# Study guide: an antibody Fv against a cupin-domain protein

The target is a cupin type-2 domain-containing protein from candidate division MSBL1, and the binder is an antibody Fv, a paired heavy and light variable domain.

Target sequence: MTNENDWIKGEGYRKKVLYDEGDLSSEGVRIQYVEVDAGDRVSPHYHKAQTEVYNVQRGKAILGIDDVDYEVEKGDTLICKSGQVHYVINDFSEKFRLLVVKTNYKEGDSYWEVE

Starting design: VH: EVQLVESGGGLVQPGGSLRLSCAASGFTVRTAYMHWVRKAPGKGLEWVARIFPRFGITRYADSVKGRFTISADTSKNTAYLQMNSLRAEDTAVYYCSRPGGKSPFLLGYWGQGTLVTVSS VL: DIQMTQSPSSLSASVGDRVTITCRASQDIDDDLAWYQEKPGKAPKLLIYSADTLQSGVPSRFSGSRSGTDFTLTISSLQPEDFATYYCQQYDSQLITFGQGTKVEIK

Here is the predicted structure of the unmutated complex.
């Protein structure tokens, strides 16, 4: 099912697509893992169309959504609507893993705040 | 509920420096985008700079790069605009602003502004 | 840079008039267009976002529309408090740009 070689690296995280639109027989829907190692962070970004639902699978992190920092842990569920700026900060001791369900998914719909 | 209060404007000679402050209440500056926008006499609105304090990310308009520095002191819930090498064309009312939602670049809340005059 | 060209630069109108202000983007900006109202000595106020969505608390006489890269702000029946300068703003890119402004004056 899950293979270490199937992970795609981004800046401060990695992701694994579990099910894509074809698998789900539905356009605009994707299910993936996102992992953030201890000491890593995901920069602020937002989506213009996508909504994301998160469920914490492992570890703890600060999951920022708009102007609120949420300290999250295994079992917590959150939603990030389109237009909301979000980020992840893993200043904890173990790997952080999210299950992410995307709706209104569209390739290229991530707008990053970088230097 | 959300309030932004600018201060620090005044008269300064060309080549001088001035520091503007934006004191915020009703939200936490650390996790918000903070913007400066100016309006020069006889001109329209011009975006100047923004900061995201949580990550220390800054951006500047080309017209001010290298001369202006945006910063924040999260313990005072305040953003700043340090303006160096001031020119006559920097004369304007300077507004502090933050997003109201839907986009970090959609400016839903504004302060009342502070006037900066650069003149000999 | 995305340039926003706003017209007219000024207009004179009477209370009760229908007022139309236009704004053209130099490239496709989707619906990422806002309208602001500015009065002398006061902060700008967000009226409309996403081209046609009214900000909470803004009177229904204000409306916005889009046709391609052309955007329109309409005031259906001008009131005394509507005499102000109006700006469009694109927020499709990280470098925010505004139109030059339209001053609406009492006739």
């Amino acid at each position: 099912m899950t293979n270490e070689n199937d992970w795609i690296k981004g800046e401060g995280y990695r992701k694994k697509v579990l099910y894509d639109e074809g698998d789900l027989s539905s356009e605009g829907v994707r299910i993936q893992y996102v992992e953030v190692d201890a000491g890593d962070r995901v920069s602020p970004h937002y989506h213009k169309a996508q909504t994301e639902v998160y469920n914490v699978q492992r570890g703890k992190a600060i999951l920022g959504i708009d102007d609120v920092d949420y300290e999250v842990e295994k079992g917590d569920t959150l939603i990030c609507k389109s237009g909301q700026v979000h980020y992840v900060i893993n200043d904890f001791s173990e790997k952080f893993r999210l299950l992410v369900v995307k709706t209104n998914y569209k390739e290229g719909d991530s707008y990053w705040e970088v230097e | 509920e959300v309030q932004l209060v600018e201060s620090g404007g005044g008269l300064v000679q060309p080549g001088g420096s001035l520091r503007l402050s934006c004191a915020a209440s009703g939200f936490t500056v650390r996790t918000a985008y903070m913007h400066w926008v100016r309006k020069a006499p006889g001109k329209g609105l011009e975006w100047v700079a923004r900061i995201f304090p949580r990550f220390g990310i800054t951006r500047y308009a080309d017209s001010v790069k290298g001369r202006f520095t945006i910063s924040a002191d999260t313990s005072k819930n305040t953003a700043y605009l340090q303006m160096n090498s001031l020119r006559a064309e920097d004369t304007a009312v300077y507004y502090c602003s933050r997003p109201g939602g839907k986009s970090p670049f959609l400016l839903g809340y504004w302060g009342q502004g502070t006037l900066v005059t650069v003149s000999s | 840079d995305i340039q926003m060209t706003q017209s007219p630069s000024s207009l004179s109108a009477s209370v009760g008039d229908r007022v139309t202000i236009t704004c053209r983007a130099s490239q496709d900006i989707d619906d990422d267009l806002a309208w602001y109202q500015e009065k002398p000595g006061k902060a700008p106020k967000l009226l409309i976002y996403s081209a046609d969505t009214l900000q909470s608390g803004v009177p229904s006489r204000f409306s916005g529309s889009r046709s391609g890269t052309d955007f329109t702000l309409t005031i259906s029946s001008l009131q005394p408090e509507d005499f102000a300068t109006y700006y469009c703003q694109q927020y499709d890119s990280q470098l925010i740009t505004f139109g030059q402004g339209t001053k609406v004056e009492i006739k």

Every structure and every outcome here is computed; nobody has measured binding, so each verdict is a forecast. Binder residues carry the prefix H: (heavy chain) or L: (light chain), and residues without a prefix belong to the target. Numbering runs sequentially along each chain, so it will not match the usual antibody schemes.

The site combines strands and loops. One part is a mixed patch of Arg41, Val42, Ser43, Pro44, Tyr87 and Ile89. Around it lie acidic residues (Asp67, Asp69, Glu113, Glu115), a lone basic residue, Lys48, and the aromatic Tyr46.

In the starting model, H:Phe55 in CDR-H2 packs against the whole mixed patch, with H:Phe52 on Pro44 and Tyr87, and H:Ile57 on Pro44 and Glu113. Arginines meet the acids: H:Arg30 and H:Arg54 form salt bridges (contacts between opposite charges) with Asp69, and H:Arg50 forms one with Glu113. H:Arg59 hydrogen-bonds to the backbone of Val114 and packs on Glu115. H:Thr31 hydrogen-bonds to the backbone of Asp67, and H:Tyr33 touches Val85 and Glu113. In CDR-H3, H:Pro104 and H:Phe105 cover Tyr46. On the light chain, L:Asp32 and L:Asp92 pair with Lys48, while L:Gln94 hydrogen-bonds to the backbone of Trp112.

Each trial is compared with the reference, the best design so far. At first, that is the starting design.

Trial 1. Q: In CDR-H2, H:Phe55 to Gly removes an entire side chain. What happens to predicted binding?

A: The change brings a large predicted loss, and the reference stays. H:Phe55 packs on Arg41, Val42, Ser43, Pro44, Tyr87 and Ile89. With Gly there, the modelling no longer settles on a reliable placement, so no new contacts can be read. The likely reason is that glycine has no side chain to cover this patch.

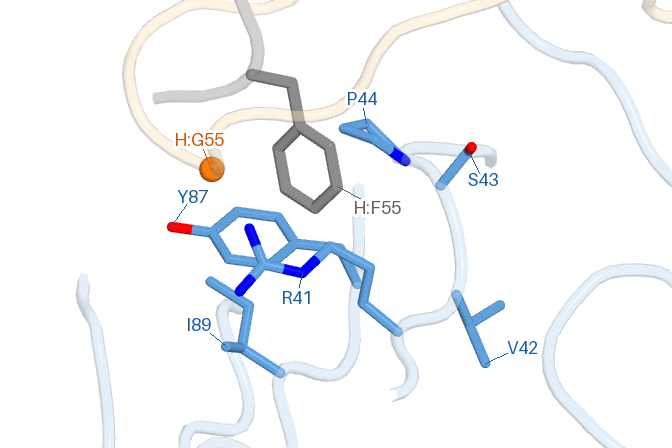
Close-up of H:Phe55 to Gly, with the old side chain gray, the new one orange and the target's Arg41, Val42, Ser43, Pro44, Tyr87 and Ile89 blue. Each close-up shows one of several predicted models, with close polar atoms joined by dashes; the text follows the consensus of the predictions, so the two can differ.

Trial 2. Q: In CDR-L3, L:Gln94 to Glu keeps the size nearly constant but adds a negative charge. How does the variant rank?

A: It ranks far lower, so the reference is unchanged. L:Gln94 uses its side chain to hydrogen-bond to the backbone of Trp112. The Glu variant yields no trustworthy docked arrangement. Since the neighbouring target residue is the acidic Glu113, repulsion between like charges is a reasonable inference.

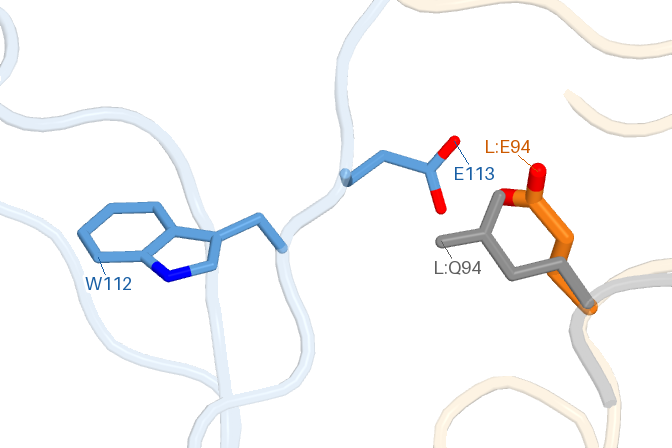
Close-up of L:Gln94 to Glu, the variant laid onto the earlier design's pose, with the target's Trp112 and Glu113.

Trial 3. Q: H:Phe55 to Tyr keeps the aromatic ring in CDR-H2 and adds a hydroxyl group. Is that enough to hold predicted binding?

A: No: this change is predicted to impair binding severely, and the reference still holds Phe. The original ring rests on Arg41, Val42, Ser43, Pro44, Tyr87 and Ile89, whereas the Tyr variant has no dependable modelled pose. Perhaps the site has little tolerance for the hydroxyl's extra bulk and polarity.

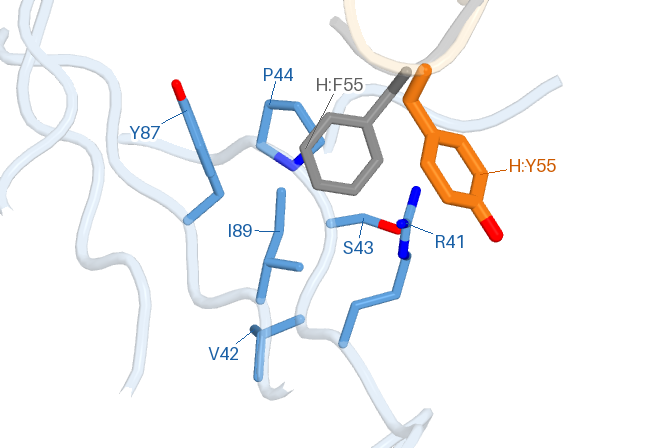
Close-up of H:Phe55 to Tyr, the variant laid onto the earlier design's pose, with the target's Arg41, Val42, Ser43, Pro44, Tyr87 and Ile89.

Trial 4. Q: Two changes arrive together: H:Phe105 to Tyr in CDR-H3 and L:Gln94 to Lys in CDR-L3. Where does the pair rank?

A: The pair ranks higher, a clear predicted gain, and becomes the new reference. H:Tyr105 keeps the packing of H:Phe105 on Tyr46 and adds a hydrogen bond to Glu113. L:Lys94 retains the side-chain hydrogen bond to the backbone of Trp112. A polar hydroxyl and a positive charge both plausibly suit this acidic neighbourhood, but the trial cannot divide the credit between them.

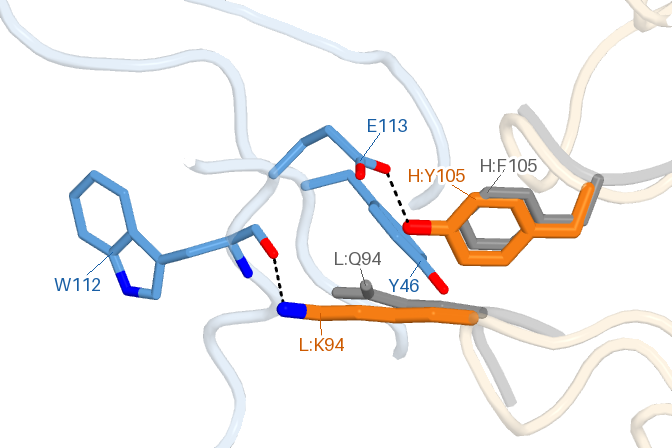
Close-up of H:Phe105 to Tyr and L:Gln94 to Lys, with the target's Tyr46, Trp112 and Glu113.

Trial 5. Q: H:Gly56 to Asp puts an acidic side chain into CDR-H2. Does predicted binding move?

A: It improves, and the change is carried into the reference. Yet H:Gly56 only grazes Glu115, and H:Asp56 has no lasting contact with the target at all. The contacts therefore do not explain this gain.

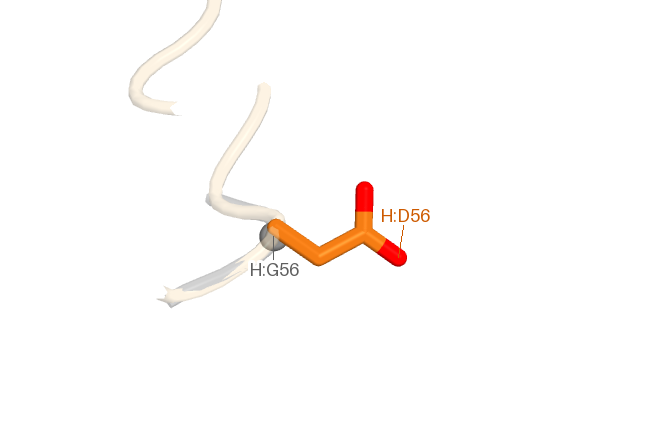
Close-up of H:Gly56 to Asp, with no target residue close enough to be drawn.

Trial 6. Q: Two heavy-chain changes come together: H:Thr31 to Val in CDR-H1 and H:Ser103 to Val in CDR-H3. What is their joint effect?

A: Together they produce a predicted loss, and neither is kept. H:Thr31 both packs on Asp67 and hydrogen-bonds to its backbone; H:Val31 keeps only the packing. H:Ser103 lightly touches Tyr46 and Gly83, while H:Val103 packs on Tyr46. Valine's side chain cannot hydrogen-bond, so the bond missing at position 31 may contribute, though the two effects remain unseparated.

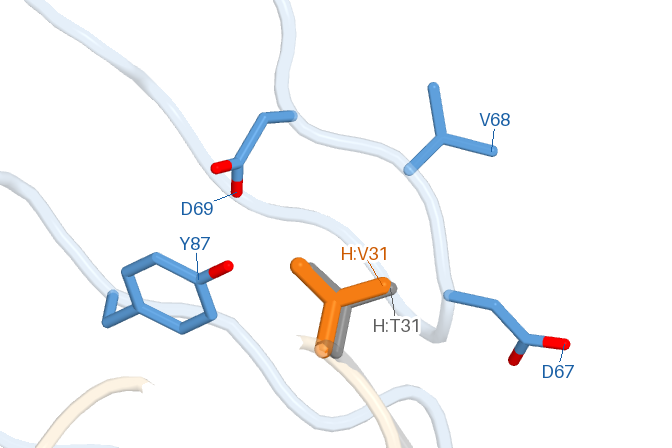
Close-up of H:Thr31 to Val, with the target's Asp67, Val68, Asp69 and Tyr87.

Trial 7. Q: H:Ser103 to Gly trims a small side chain in CDR-H3. Is the smaller residue helpful, harmful or neutral?

A: Helpful, according to the model: the variant ranks higher and becomes the reference. H:Ser103 makes only slight contact with Tyr46 and Gly83. H:Gly103 instead forms a hydrogen bond between its own backbone and that of Gly83. Having no side chain probably makes this close backbone approach easier.

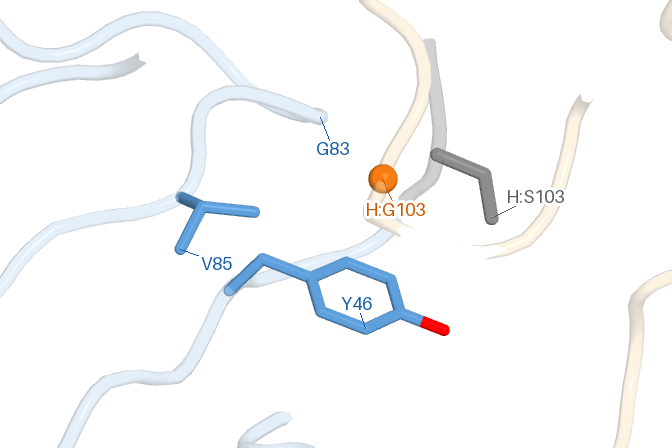
Close-up of H:Ser103 to Gly, with the target's Tyr46, Gly83 and Val85.

Trial 8. Q: In CDR-L3, L:Asp92 to Ile swaps an acid for a greasy side chain. How much does the ranking shift?

A: Hardly at all: predicted binding is about the same, and the reference keeps Asp. L:Asp92 forms a salt bridge with Lys48, whereas L:Ile92 merely brushes that residue. One possible reason the loss costs so little is that L:Asp32 also pairs with Lys48.

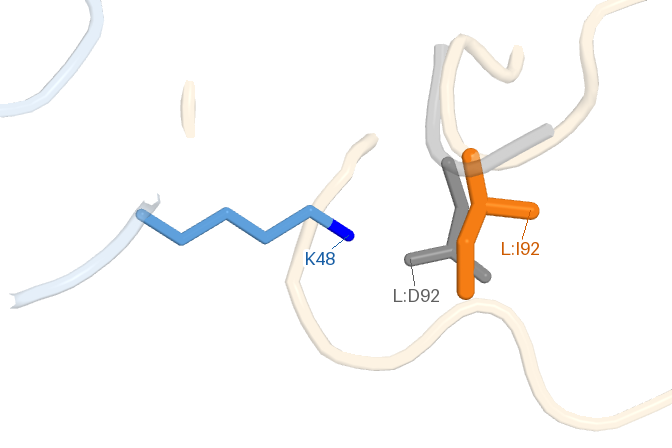
Close-up of L:Asp92 to Ile, with the target's Lys48.

Trial 9. Q: H:Ile57 to His replaces a hydrophobic side chain in CDR-H2 with a more polar ring. What follows?

A: A predicted loss follows, and Ile remains in the reference. H:Ile57 packs firmly on Pro44 and Glu113. H:His57 reaches Ser43, Pro44 and Glu113, but only lightly. A greasy side chain probably suits Pro44 better than a polar one.

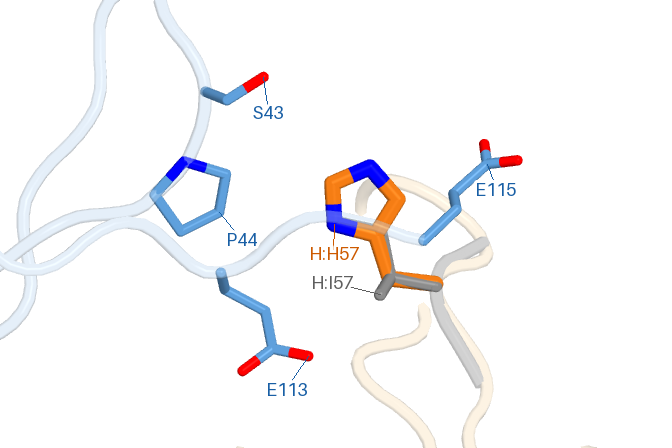
Close-up of H:Ile57 to His, with the target's Ser43, Pro44, Glu113 and Glu115.

Trial 10. Q: H:Arg59 to Asn shortens a CDR-H2 side chain and removes its positive charge. How does the design fare?

A: It falls far below the reference, which does not change. In the current reference H:Arg59 only skims Glu113 and Glu115; H:Asn59 has no steady contact, and L:Lys94 also loses its hydrogen bond to the backbone of Trp112. Losing a positive charge near two acids is a sensible partial reason, but these modest contacts do not fully account for so large a drop.

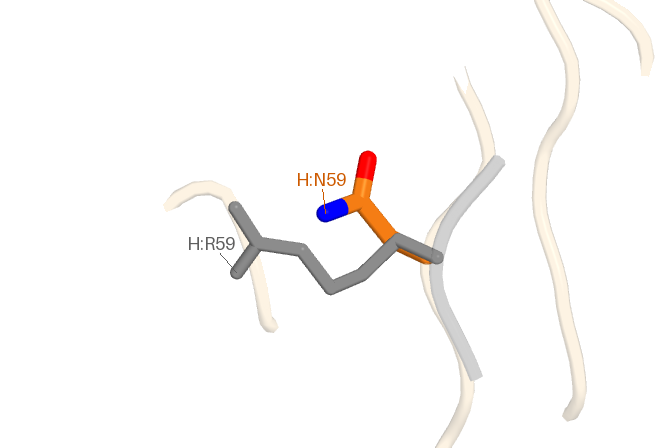
Close-up of H:Arg59 to Asn, the old binder laid onto the new pose, with no target residue close enough to be drawn.

Trial 11. Q: Two CDR-H3 changes are made at once: H:Gly103 to Thr and H:Tyr105 to Leu. Can the loop absorb both?

A: Not in the prediction: the double variant ranks far lower and is set aside. H:Thr103 gives up the backbone bond with Gly83 but gains packing and a hydrogen bond on Tyr46. H:Leu105 loses the hydrogen bond to Glu113 and just grazes Tyr46. Elsewhere, H:Arg59 gains a salt bridge with Glu113 and a hydrogen bond to its backbone, yet the ranking still drops. Leucine's inability to hydrogen-bond through its side chain may matter, but the blame cannot be assigned to one change.

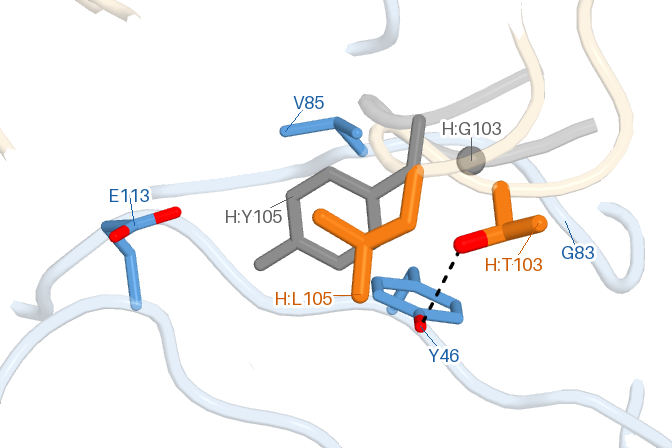
Close-up of H:Gly103 to Thr and H:Tyr105 to Leu, with the target's Tyr46, Gly83, Val85 and Glu113.

Trial 12. Q: L:Asp32 to Gln in CDR-L1 removes a negative charge but keeps a polar side chain. Does the ranking respond?

A: It stays roughly level, so the reference keeps Asp. The salt bridge from L:Asp32 to Lys48 gives way to packing by L:Gln32 on the same residue. H:Arg59 also gains a salt bridge with Glu113 and a hydrogen bond to its backbone. The remaining contact with Lys48, together with these gains, may offset the lost charge pairing.

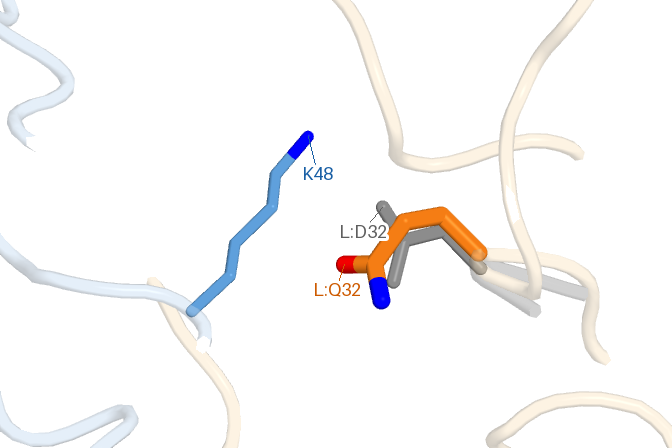
Close-up of L:Asp32 to Gln, with the target's Lys48.

Trial 13. Q: H:Phe55 to Gly returns, now in a reference that carries the changes accepted since the first trial. Does the new background alter the result?

A: The outcome is again a large predicted loss, and Phe stays. H:Phe55 still covers Arg41, Val42, Ser43, Pro44, Tyr87 and Ile89, and the Gly variant again has no reliable modelled placement. The inference is as before: without a side chain, the patch goes uncovered.

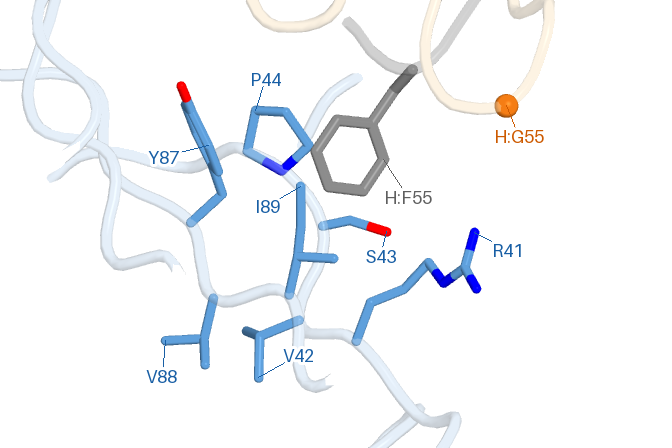
Close-up of H:Phe55 to Gly in the later reference, with the target's Arg41, Val42, Ser43, Pro44, Tyr87, Val88 and Ile89.

Trial 14. Q: L:Tyr91 to Leu replaces an aromatic residue in CDR-L3 with a smaller aliphatic one. What does the model say?

A: Predicted binding is essentially unchanged, and the reference keeps Tyr. L:Tyr91 has only a faint contact with Tyr46, and L:Leu91 has no steady one. So little contact is at stake that a flat result is unsurprising.

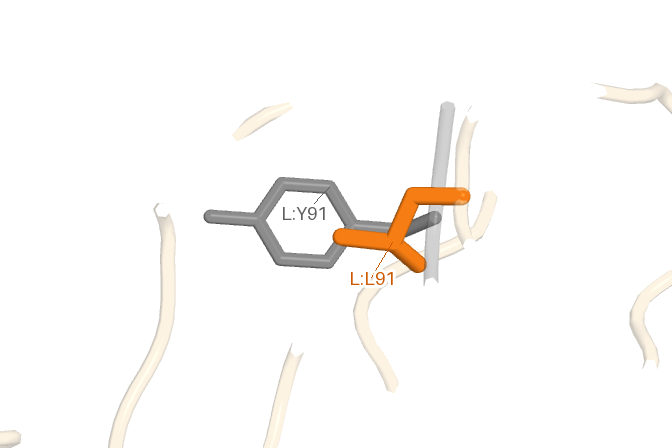
Close-up of L:Tyr91 to Leu, with no target residue close enough to be drawn.

The overall best is therefore the reference left by trial 7. It differs from the start by H:Phe105 to Tyr, L:Gln94 to Lys, H:Gly56 to Asp and H:Ser103 to Gly, and it ranks far higher than the starting design in predicted binding.

Final design: VH: EVQLVESGGGLVQPGGSLRLSCAASGFTVRTAYMHWVRKAPGKGLEWVARIFPRFDITRYADSVKGRFTISADTSKNTAYLQMNSLRAEDTAVYYCSRPGGKGPYLLGYWGQGTLVTVSS VL: DIQMTQSPSSLSASVGDRVTITCRASQDIDDDLAWYQEKPGKAPKLLIYSADTLQSGVPSRFSGSRSGTDFTLTISSLQPEDFATYYCQQYDSKLITFGQGTKVEIK

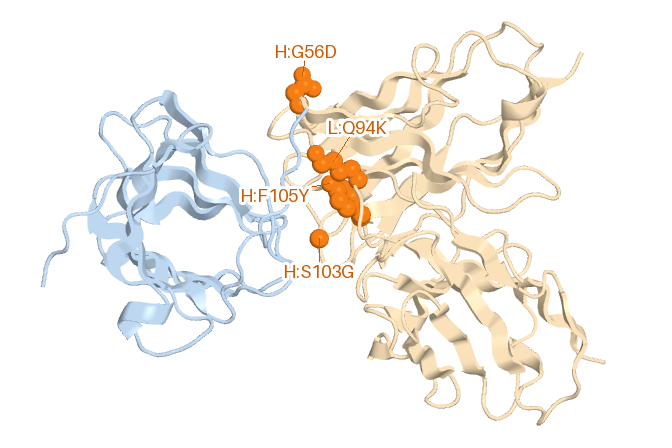
The whole final complex, with the target pale blue, the binder pale orange and the side chains that differ from the start shown as orange spheres.

What this target wants from a binder

The predictions favor a heavy-chain-led interface centred on H:Phe55. This position needs the plain aromatic ring: both Gly and Tyr cost heavily. Nearby, H:57 favors a hydrophobic side chain over His. H:59 favors Arg over Asn, although its modelled contacts are too slight to explain the whole effect.

Positive charge suits the acidic parts of the site. In the final model H:Arg50 pairs with Glu113, H:Arg54 with Asp69 and H:Arg98 with Asp67, though none of these was varied. At L:94, avoid a negative charge; Lys is favored there, but it was tested only alongside H:Tyr105, whose hydrogen bond to Glu113 may share the credit.

At H:103, Gly is favored over Ser. Val and Thr appeared there only in losing pairs, so the case against them is weaker. Keeping Thr at H:31 is prudent but likewise unproven. Asp at H:56 is predicted to help for reasons the contacts do not show.

The light chain's grip on Lys48 looks more forgiving: L:Asp32 and L:Asp92 each tolerate a single replacement, but losing both at once is untested. L:91 also appears flexible.